Engineer: What stands out at this site is a glutamate on one of the target's helices, paired with an antibody arginine. The target is a Bacillus group-specific protein, and the binder is an Fv with heavy (HC) and light (LC) chains.

Target: MDQDKERRIGVLTEMLKDKIESIEKRNATHVYDEVNEAFGKHMAFILSKEEFSHFTVADLKPVSDVLVDFQNRYSKRCEV

Starting design: VH: EVQLVESGGGLVQPGGSLRLSCAASGFYLFLFKMVWVRQAPGKGLEWVAFIRLDENNKYYADTMKGRFTISRDNSKNTLYLQMNSLRAEDTAVYYCTRGQVFGYTLDVWGQGTLVTVSS VL: DIQMTQSPSSLSASVGDRVTITCSASSSVRYVYWYQQKPGKSPKPWIYRTSNLESGVPSRFSGSGSGTDFTLTISSLQPEDFATYYCQHQSYSSLTFGQGTKVEIK

Modelled complex:
Amino acid sequence: MDQDKERRIGVLTEMLKDKIESIEKRNATHVYDEVNEAFGKHMAFILSKEEFSHFTVADLKPVSDVLVDFQNRYSKRCEV
Amino acid sequence: EVQLVESGGGLVQPGGSLRLSCAASGFYLFLFKMVWVRQAPGKGLEWVAFIRLDENNKYYADTMKGRFTISRDNSKNTLYLQMNSLRAEDTAVYYCTRGQVFGYTLDVWGQGTLVTVSS
Amino acid sequence: DIQMTQSPSSLSASVGDRVTITCSASSSVRYVYWYQQKPGKSPKPWIYRTSNLESGVPSRFSGSGSGTDFTLTISSLQPEDFATYYCQHQSYSSLTFGQGTKVEIK
């Protein structure tokens, strides 16, 4: 992955971590399915934009890792 | 633009095995929960399995446990269902469908692939 | 896991009729999701989070309910509405469809 792709992925992953923390604060006592569902739709929209059209799935591994981490924290809340 | 296409169905004898594939296009598979749903001829929809974002988050209907394995290959944008120890009651159209990881709508469906288990 | 029971299993109605389909959960659920399926076709998402119509769904459809009892209502049945309707619920680890309600022309 070239340096420009790494920089863009870095910016995107930090923005996602910040957005996820905001969602978790809103969901502190509840599981808000509508907020979480909208987040998923928004992610799909962002990655569909032309500026990411040349990225491979491998390039997007850091994004995938952030989402898996959120999934695992979300699942613990649903199990309790 | 957004599509799911199932393949790998066919005629198989009881006790046999079959591997279904579901090719996704127009979106990244890694963003979505992926689901298999089946429908026996003239019957209702029956959930088979789903997989969340990684291989550690697989869930199966009780009647499928131990016989069926869901898996995903995000680099190939493809979902799989390995079916073993097939029985006549497994005869159905098998649909691949996608859902939001944290939501519950199954928003995109394939056309289905027919599995027939018969002597 | 939660069972979803639809009623009736089938119904016969005329164009213009008001049709109500119920979906009962074995224990309280937050939302149900509805799908329409025509013969030989894949299911289509129809109503999400109990009461919200998917894009392209005619306004004659509505969804309501809470707790264990949910309904899909068609205010004035049209020829294109003859189909089978399924309710659905998911937990984090399981997914359940109702058995379906077939709406047929009288």
């Amino acid at each position: 992955m070239d340096q420009d792709k790494e920089r863009r992925i870095g910016v995107l992953t930090e923005m996602l971590k910040d957005k996820i923390e905001s969602i978790e604060k809103r969901n502190a006592t509840h599981v808000y399915d509508e907020v979480n569902e909208a987040f998923g739709k928004h992610m799909a929209f962002i990655l569909s934009k032309e500026e990411f059209s040349h990225f491979t799935v491998a390039d997007l591994k850091p994004v995938s890792d952030v989402l898996v981490d959120f999934q695992n924290r979300y699942s613990k809340r649903c199990e309790v | 633009e957004v599509q799911l296409v199932e393949s790998g169905g066919g005629l198989v004898q009881p006790g046999g095995s079959l591997r279904l594939s579901c090719a996704a296009s127009g979106f990244y598979l890694f963003l979505f929960k992926m689901v298999w749903v089946r429908q026996a001829p003239g019957k209702g929809l029956e959930w088979v399995a789903f997989i969340r974002l990684d291989e550690n988050n697989k869930y199966y209907a009780d009647t499928m446990k131990g016989r069926f394995t869901i898996s995903r290959d995000n680099s190939k944008n493809t979902l799989y269902l390995q079916m073993n120890s097939l029985r006549a009651e497994d005869t159905a159209v098998y649909y691949c469908t996608r859902g939001q990881v944290f939501g519950y709508t199954l928003d995109v469906w394939g056309q289905g692939t027919l599995v027939t288990v018969s002597s | 896991d939660i069972q979803m029971t639809q009623s009736p299993s089938s119904l016969s109605a005329s164009v213009g009729d008001r049709v109500t389909i119920t979906c009962s959960a074995s224990s309280s659920v937050r939302y149900v999701y509805w799908y329409q399926q025509k013969p030989g076709k894949s299911p289509k998402p129809w109503i999400y989070r109990t009461s919200n119509l998917e894009s392209g769904v005619p306004s004659r459809f509505s969804g309501s309910g809470s707790g264990t009892d949910f309904t899909l209502t068609i205010s004035s049945l049209q020829p294109e509405d003859f189909a089978t309707y399924y309710c659905q619920h998911q937990s984090y680890s399981s997914l359940t469809f109702g058995q379906g309600t077939k709406v047929e022309i009288k």

Analyst: That glutamate is E37, numbering each chain sequentially rather than by an antibody scheme. All structures and binding effects here are computed, and none has been checked by experiment.

Engineer: HC Y28 contacts target L47, V57 and L60 and hydrogen-bonds to the F55 backbone. HC L31 meets target A44 and L47, HC D54 meets V68, and LC Y31 bonds to E34. What should HC Y28F/L31G/D54F with LC Y31Q do?

Analyst: It is expected to diminish binding greatly, and no reliable pose emerges. Losing the leucine's packing could matter, but four substitutions share the blame.

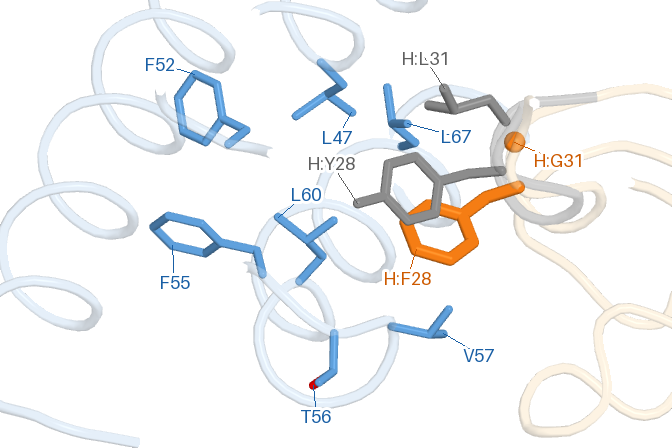
HC Y28F/L31G near target L47, V57 and L60, overlaid on the earlier pose, with old side chains gray, new ones orange and target residues blue. The close-ups each come from a single predicted structure, whose polar contacts are dashed; the text follows the consensus of the predictions, so the two can differ.

Engineer: HC F30 rests on target L60 and S64, and HC Y104 on D33. What happens with HC Y28Q/F30E/D54S/Y104Q?

Analyst: Predicted binding falls sharply, with no settled pose. Polar replacements at HC 28 and 30 probably suit that greasy surface poorly, though neither is isolated.

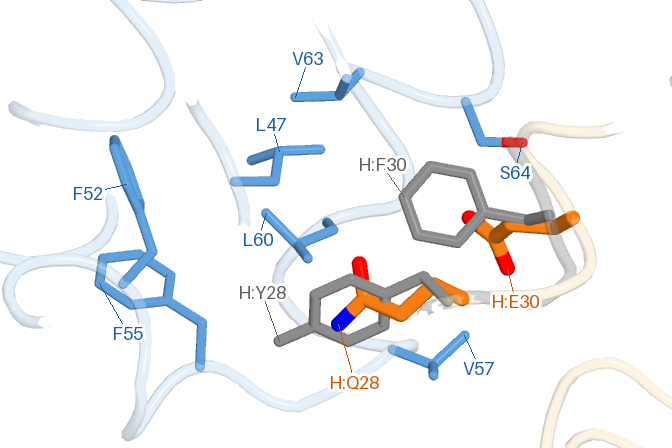
HC Y28Q/F30E near target L47, V57, L60 and S64, overlaid on the earlier pose.

Engineer: In CDR-H3, Q100 touches target E37 and K41, and F102 touches N36, F70, Q71 and Y74. LC Y92 meets target S75 and C78. Does HC Q100I/F102E/Y104N with LC Y92F leave affinity intact?

Analyst: No, predicted affinity drops steeply and the placement is uncertain. A charge replacing the ring beside target F70 is one suspect.

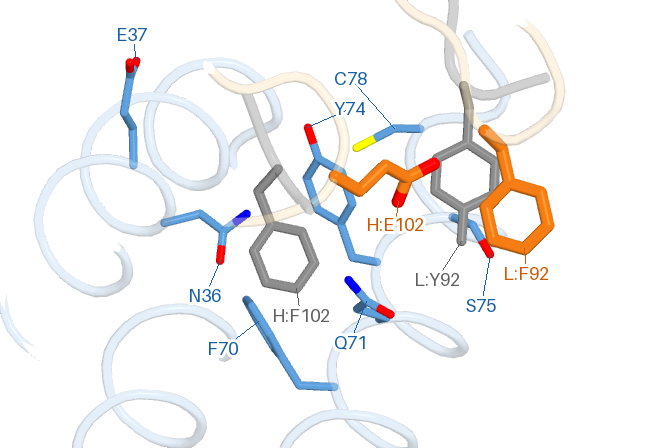
HC F102E and LC Y92F with target F70, Y74, S75 and C78.

Engineer: HC N57, in CDR-H2, lies against target Q71. Would HC N57Q bind less well than the best design so far?

Analyst: Yes, far less well in the model, with no dependable pose. The contacts don't explain why one extra methylene costs so much.

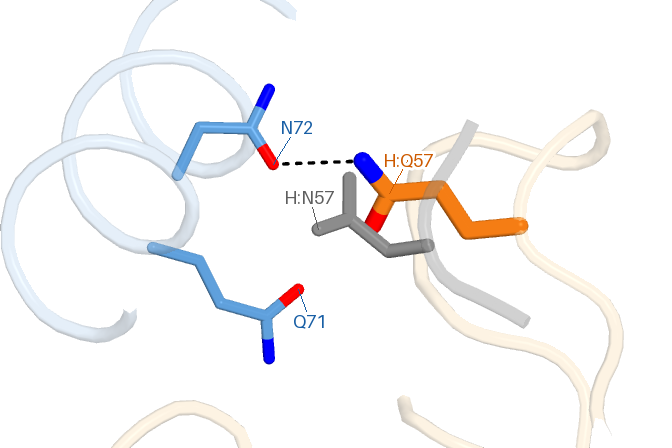
HC N57Q beside target Q71 and N72.

Engineer: HC R52 also leans on target Q71. Does HC R52Y reduce affinity?

Analyst: Yes, computed affinity decreases. With no trustworthy pose, the cause is unclear.

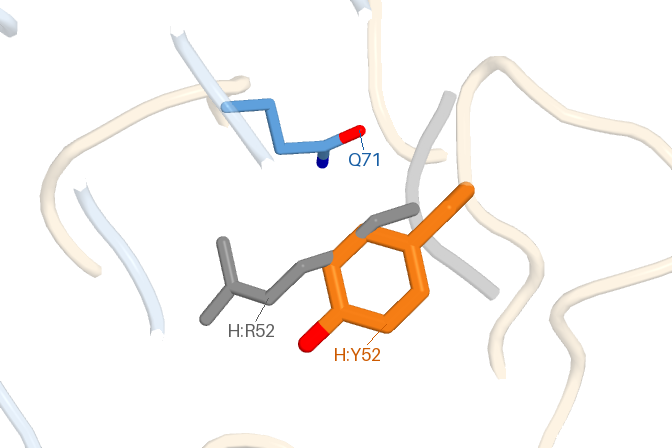
HC R52Y beside target Q71.

Engineer: Does HC L31Y, replacing the CDR-H1 leucine against target A44 and L47, make a weaker binder?

Analyst: Yes, a much weaker one is predicted, without a clear pose. Glycine here also belonged to a poor candidate, so the spot may prefer a medium-sized hydrophobe.

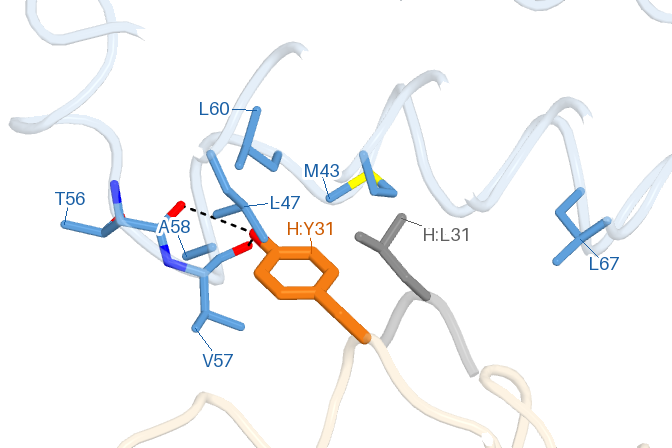
HC L31Y among target M43, L47, L60 and L67.

Engineer: LC R49 touches target E34 and forms that salt bridge with E37. What is the expected effect of LC R49Q with HC Y28P/R52Y/N57Q?

Analyst: It is expected to enhance binding, and this becomes the best design so far. The pose shifts. HC P28 keeps target L47 and L60 but loses V57 and the F55 bond, while HC F30 gains V57. HC Y52 sits on target Q71, which HC Q57 only grazes. LC Q49 bonds to the target D33 backbone and rests on E37. Both CDR-H2 substitutions hurt alone, so their effect seems to depend on context, and no single substitution earns the credit.

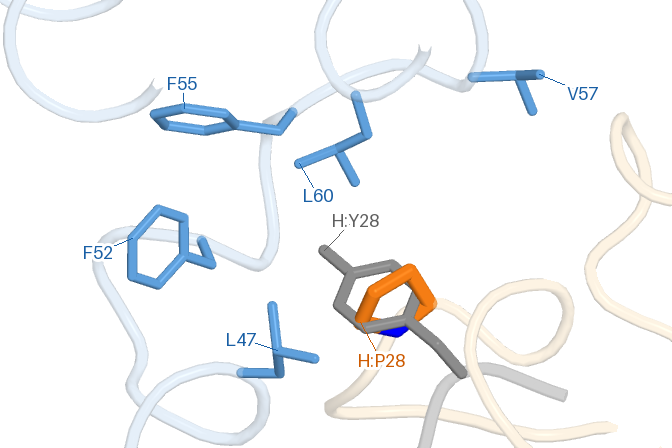
HC Y28P with target L47, F55, V57 and L60.

Engineer: In this design, HC T105 bonds to target E37 through both backbone and side chain. What happens with HC T105V?

Analyst: Predicted binding stays about level, so threonine remains. Valine keeps only the backbone bond. Either the hydroxyl adds little, or new contacts, HC N74 with target V57 and HC F102 with G40, compensate.

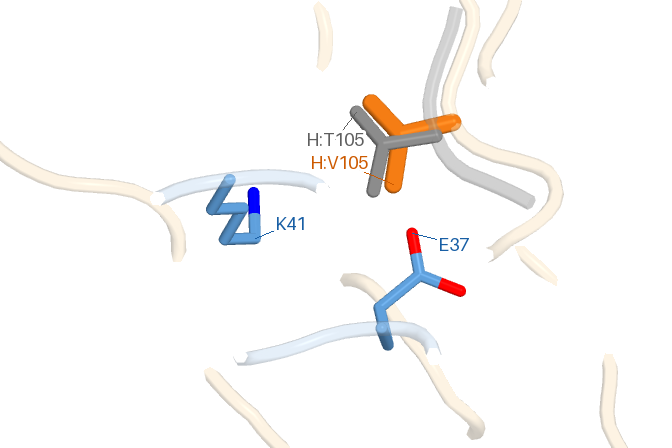
HC T105V near target E37 and K41.

Engineer: HC F30 now covers target V57, L60 and S64. Does HC F30L leave affinity intact?

Analyst: Predicted affinity actually increases, and L30 joins the best design so far. It keeps target V57 and L60 and gives up S64. A smaller, branched hydrophobe may fit those aliphatic side chains better than a flat ring.

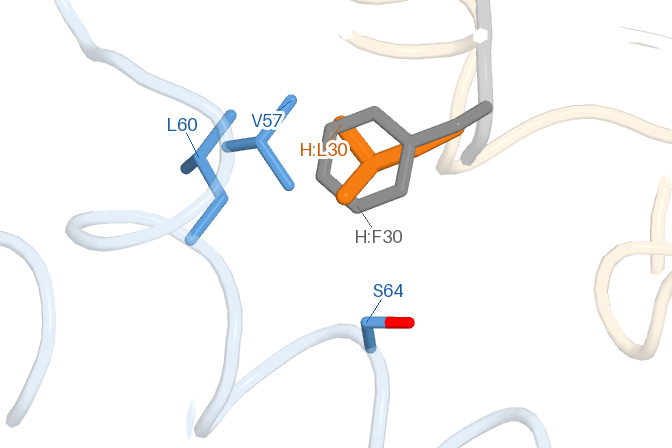
HC F30L with target V57, L60 and S64.

Engineer: HC L31 now nestles among target L47, L60, V63 and S64. HC L53 meets target L67, and HC G103 brushes N36 and E37. LC R30 bonds to target H30 and pairs with D33. Would HC L31M/L53H/G103H with LC R30H bind less well?

Analyst: Yes, far less well by prediction, with no convincing pose. Crowding at the glycine, poorer leucine packing or the loss of the salt bridge could each contribute.

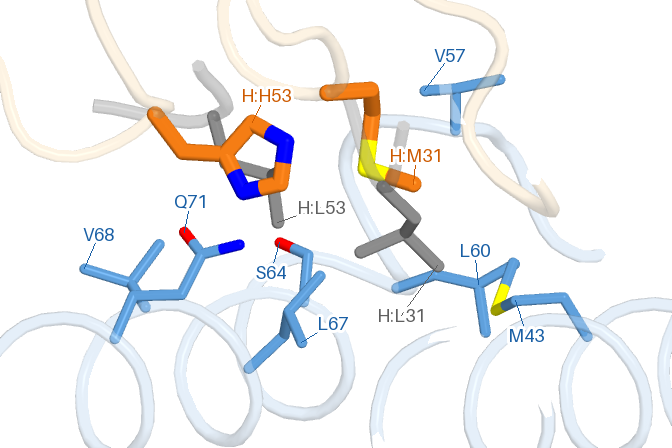
HC L31M/L53H near target L60, S64, L67 and V68.

Engineer: HC Y52 and Q57 sit by target Q71, LC Q49 bonds to the D33 backbone, and LC Q90 has no lasting contact. Does HC Y52R/Q57N with LC Q49R/Q90K reduce affinity?

Analyst: Yes, modelled affinity decreases. The HC pair keeps similar contacts and LC K90 makes no stable ones. LC R49 touches target V35 and E37, with neither the backbone bond nor its original salt bridge. That bond may matter, but the substitutions aren't separated.

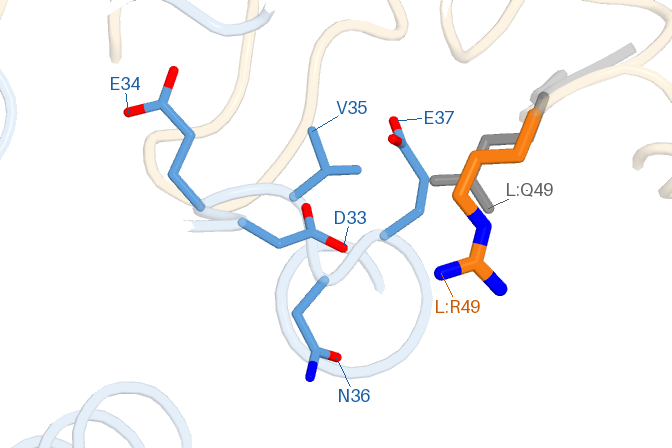
LC Q49R with target D33, E34, V35 and E37.

Engineer: HC F102 now reaches target L16, I20, I23, N36, F39, L67 and F70. HC P28 lies on target L47 and L60, and LC Y31 and Q49 on the D33 and E34 stretch. Is HC P28L/F102I with LC Y31W/Q49E a weaker binder?

Analyst: Yes, much weaker in the prediction, and no pose is credible. Isoleucine may underfill the pocket, and glutamate may repel the target's acids.

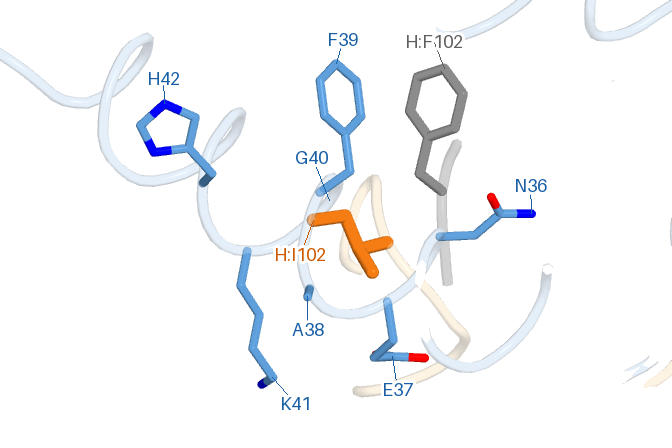
HC F102I near target N36, F39 and G40, overlaid on the earlier pose.

Engineer: LC N52, in CDR-L2, has no consistent target contact. What should LC N52H do?

Analyst: It is expected to have little effect, and isn't carried forward. Histidine gains a hydrogen bond to target E34, perhaps too exposed to water to add much.

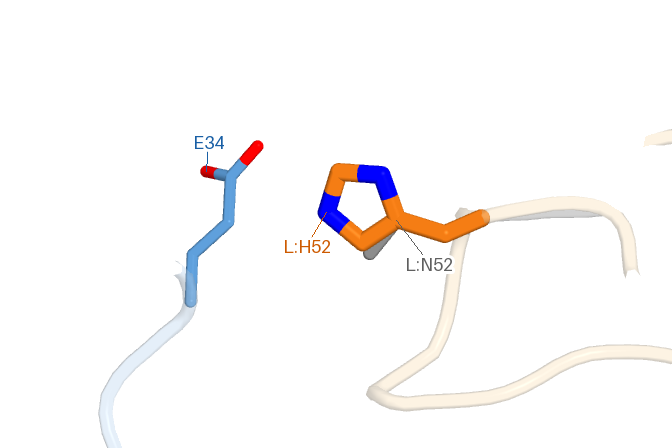
LC N52H beside target E34.

Engineer: LC Y31 rests on target D33 and E34 and bonds to the latter. What happens with LC Y31H?

Analyst: Computed binding stays roughly put, so tyrosine remains. Histidine hardly reaches target E34, while HC Q57 gains a bond to N72. The tyrosine's bond looks dispensable or replaceable.

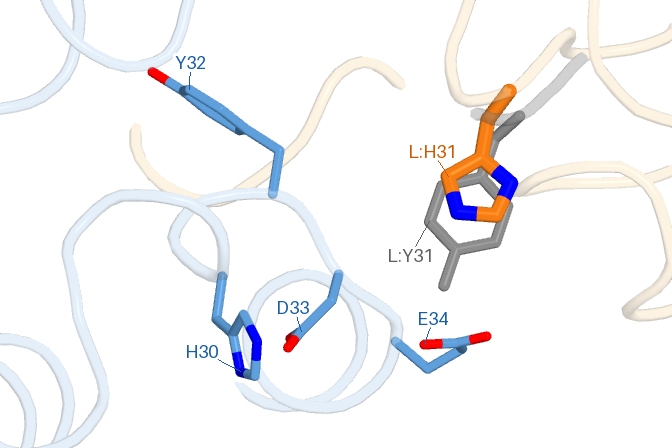
LC Y31H near target H30, D33 and E34.

Engineer: HC Y104 bonds through its backbone to target E37, beside HC F102 in its pocket, while LC Y31 and Q49 bond to E34 and D33. Does HC F102I/Y104E with LC Y31F/Q49M leave affinity intact?

Analyst: No, predicted affinity drops heavily. HC I102 touches only target N36 and F70. HC E104 keeps the backbone bond but adds charge near target E37, and both LC positions lose their hydrogen bonds. The vacated pocket is a plausible cause among several.

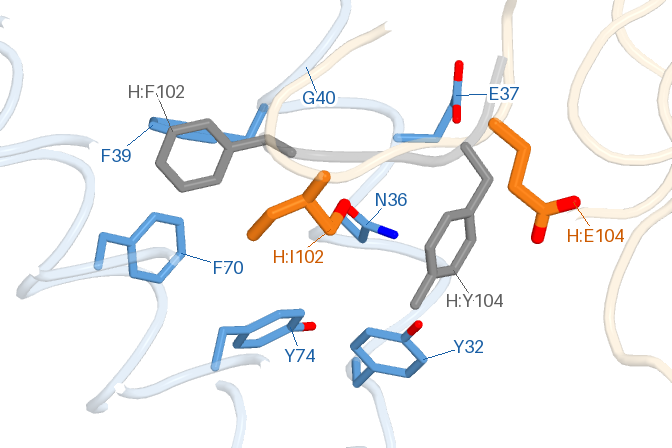
HC F102I/Y104E with target N36, E37, F39 and F70.

Engineer: Which design comes out best overall?

Analyst: The one carrying HC Y28P/F30L/R52Y/N57Q and LC R49Q. It is predicted to bind far better than the start, with moderate confidence in its interface.

Final design: VH: EVQLVESGGGLVQPGGSLRLSCAASGFPLLLFKMVWVRQAPGKGLEWVAFIYLDENQKYYADTMKGRFTISRDNSKNTLYLQMNSLRAEDTAVYYCTRGQVFGYTLDVWGQGTLVTVSS VL: DIQMTQSPSSLSASVGDRVTITCSASSSVRYVYWYQQKPGKSPKPWIYQTSNLESGVPSRFSGSGSGTDFTLTISSLQPEDFATYYCQHQSYSSLTFGQGTKVEIK

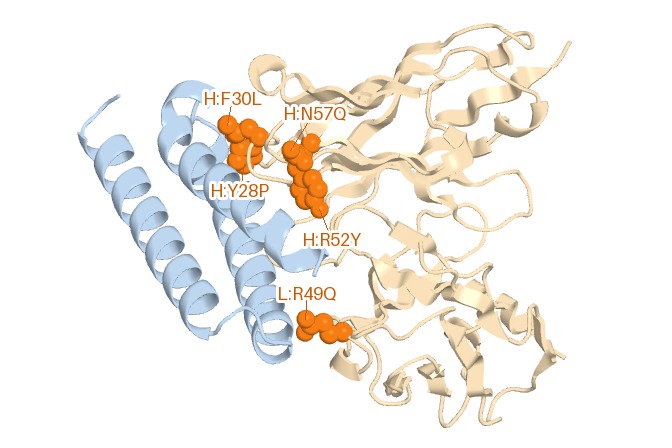
The final complex, target pale blue and binder pale orange, with side chains that differ from the start as orange spheres.

Engineer: So what does this target want?

Analyst: The predictions favor compact hydrophobes at HC 28, 30 and 31 against target L47, V57 and L60, and phenylalanine at HC 102 in the pocket lined by target L16, I20, I23, F39 and F70. Around target D33, E34 and E37 they favor hydrogen-bond donors: the CDR-H3 backbone, LC Q49 and the positively charged LC R30. Extra bonds to target E34 seem to offer little.

They disfavor tyrosine at HC 31 in the starting design, and the CDR-H2 substitutions work only in combination with others. Less certainly, since these come in groups, avoid replacing HC F102, putting polar side chains on the leucine-rich patch or adding acids near target E37.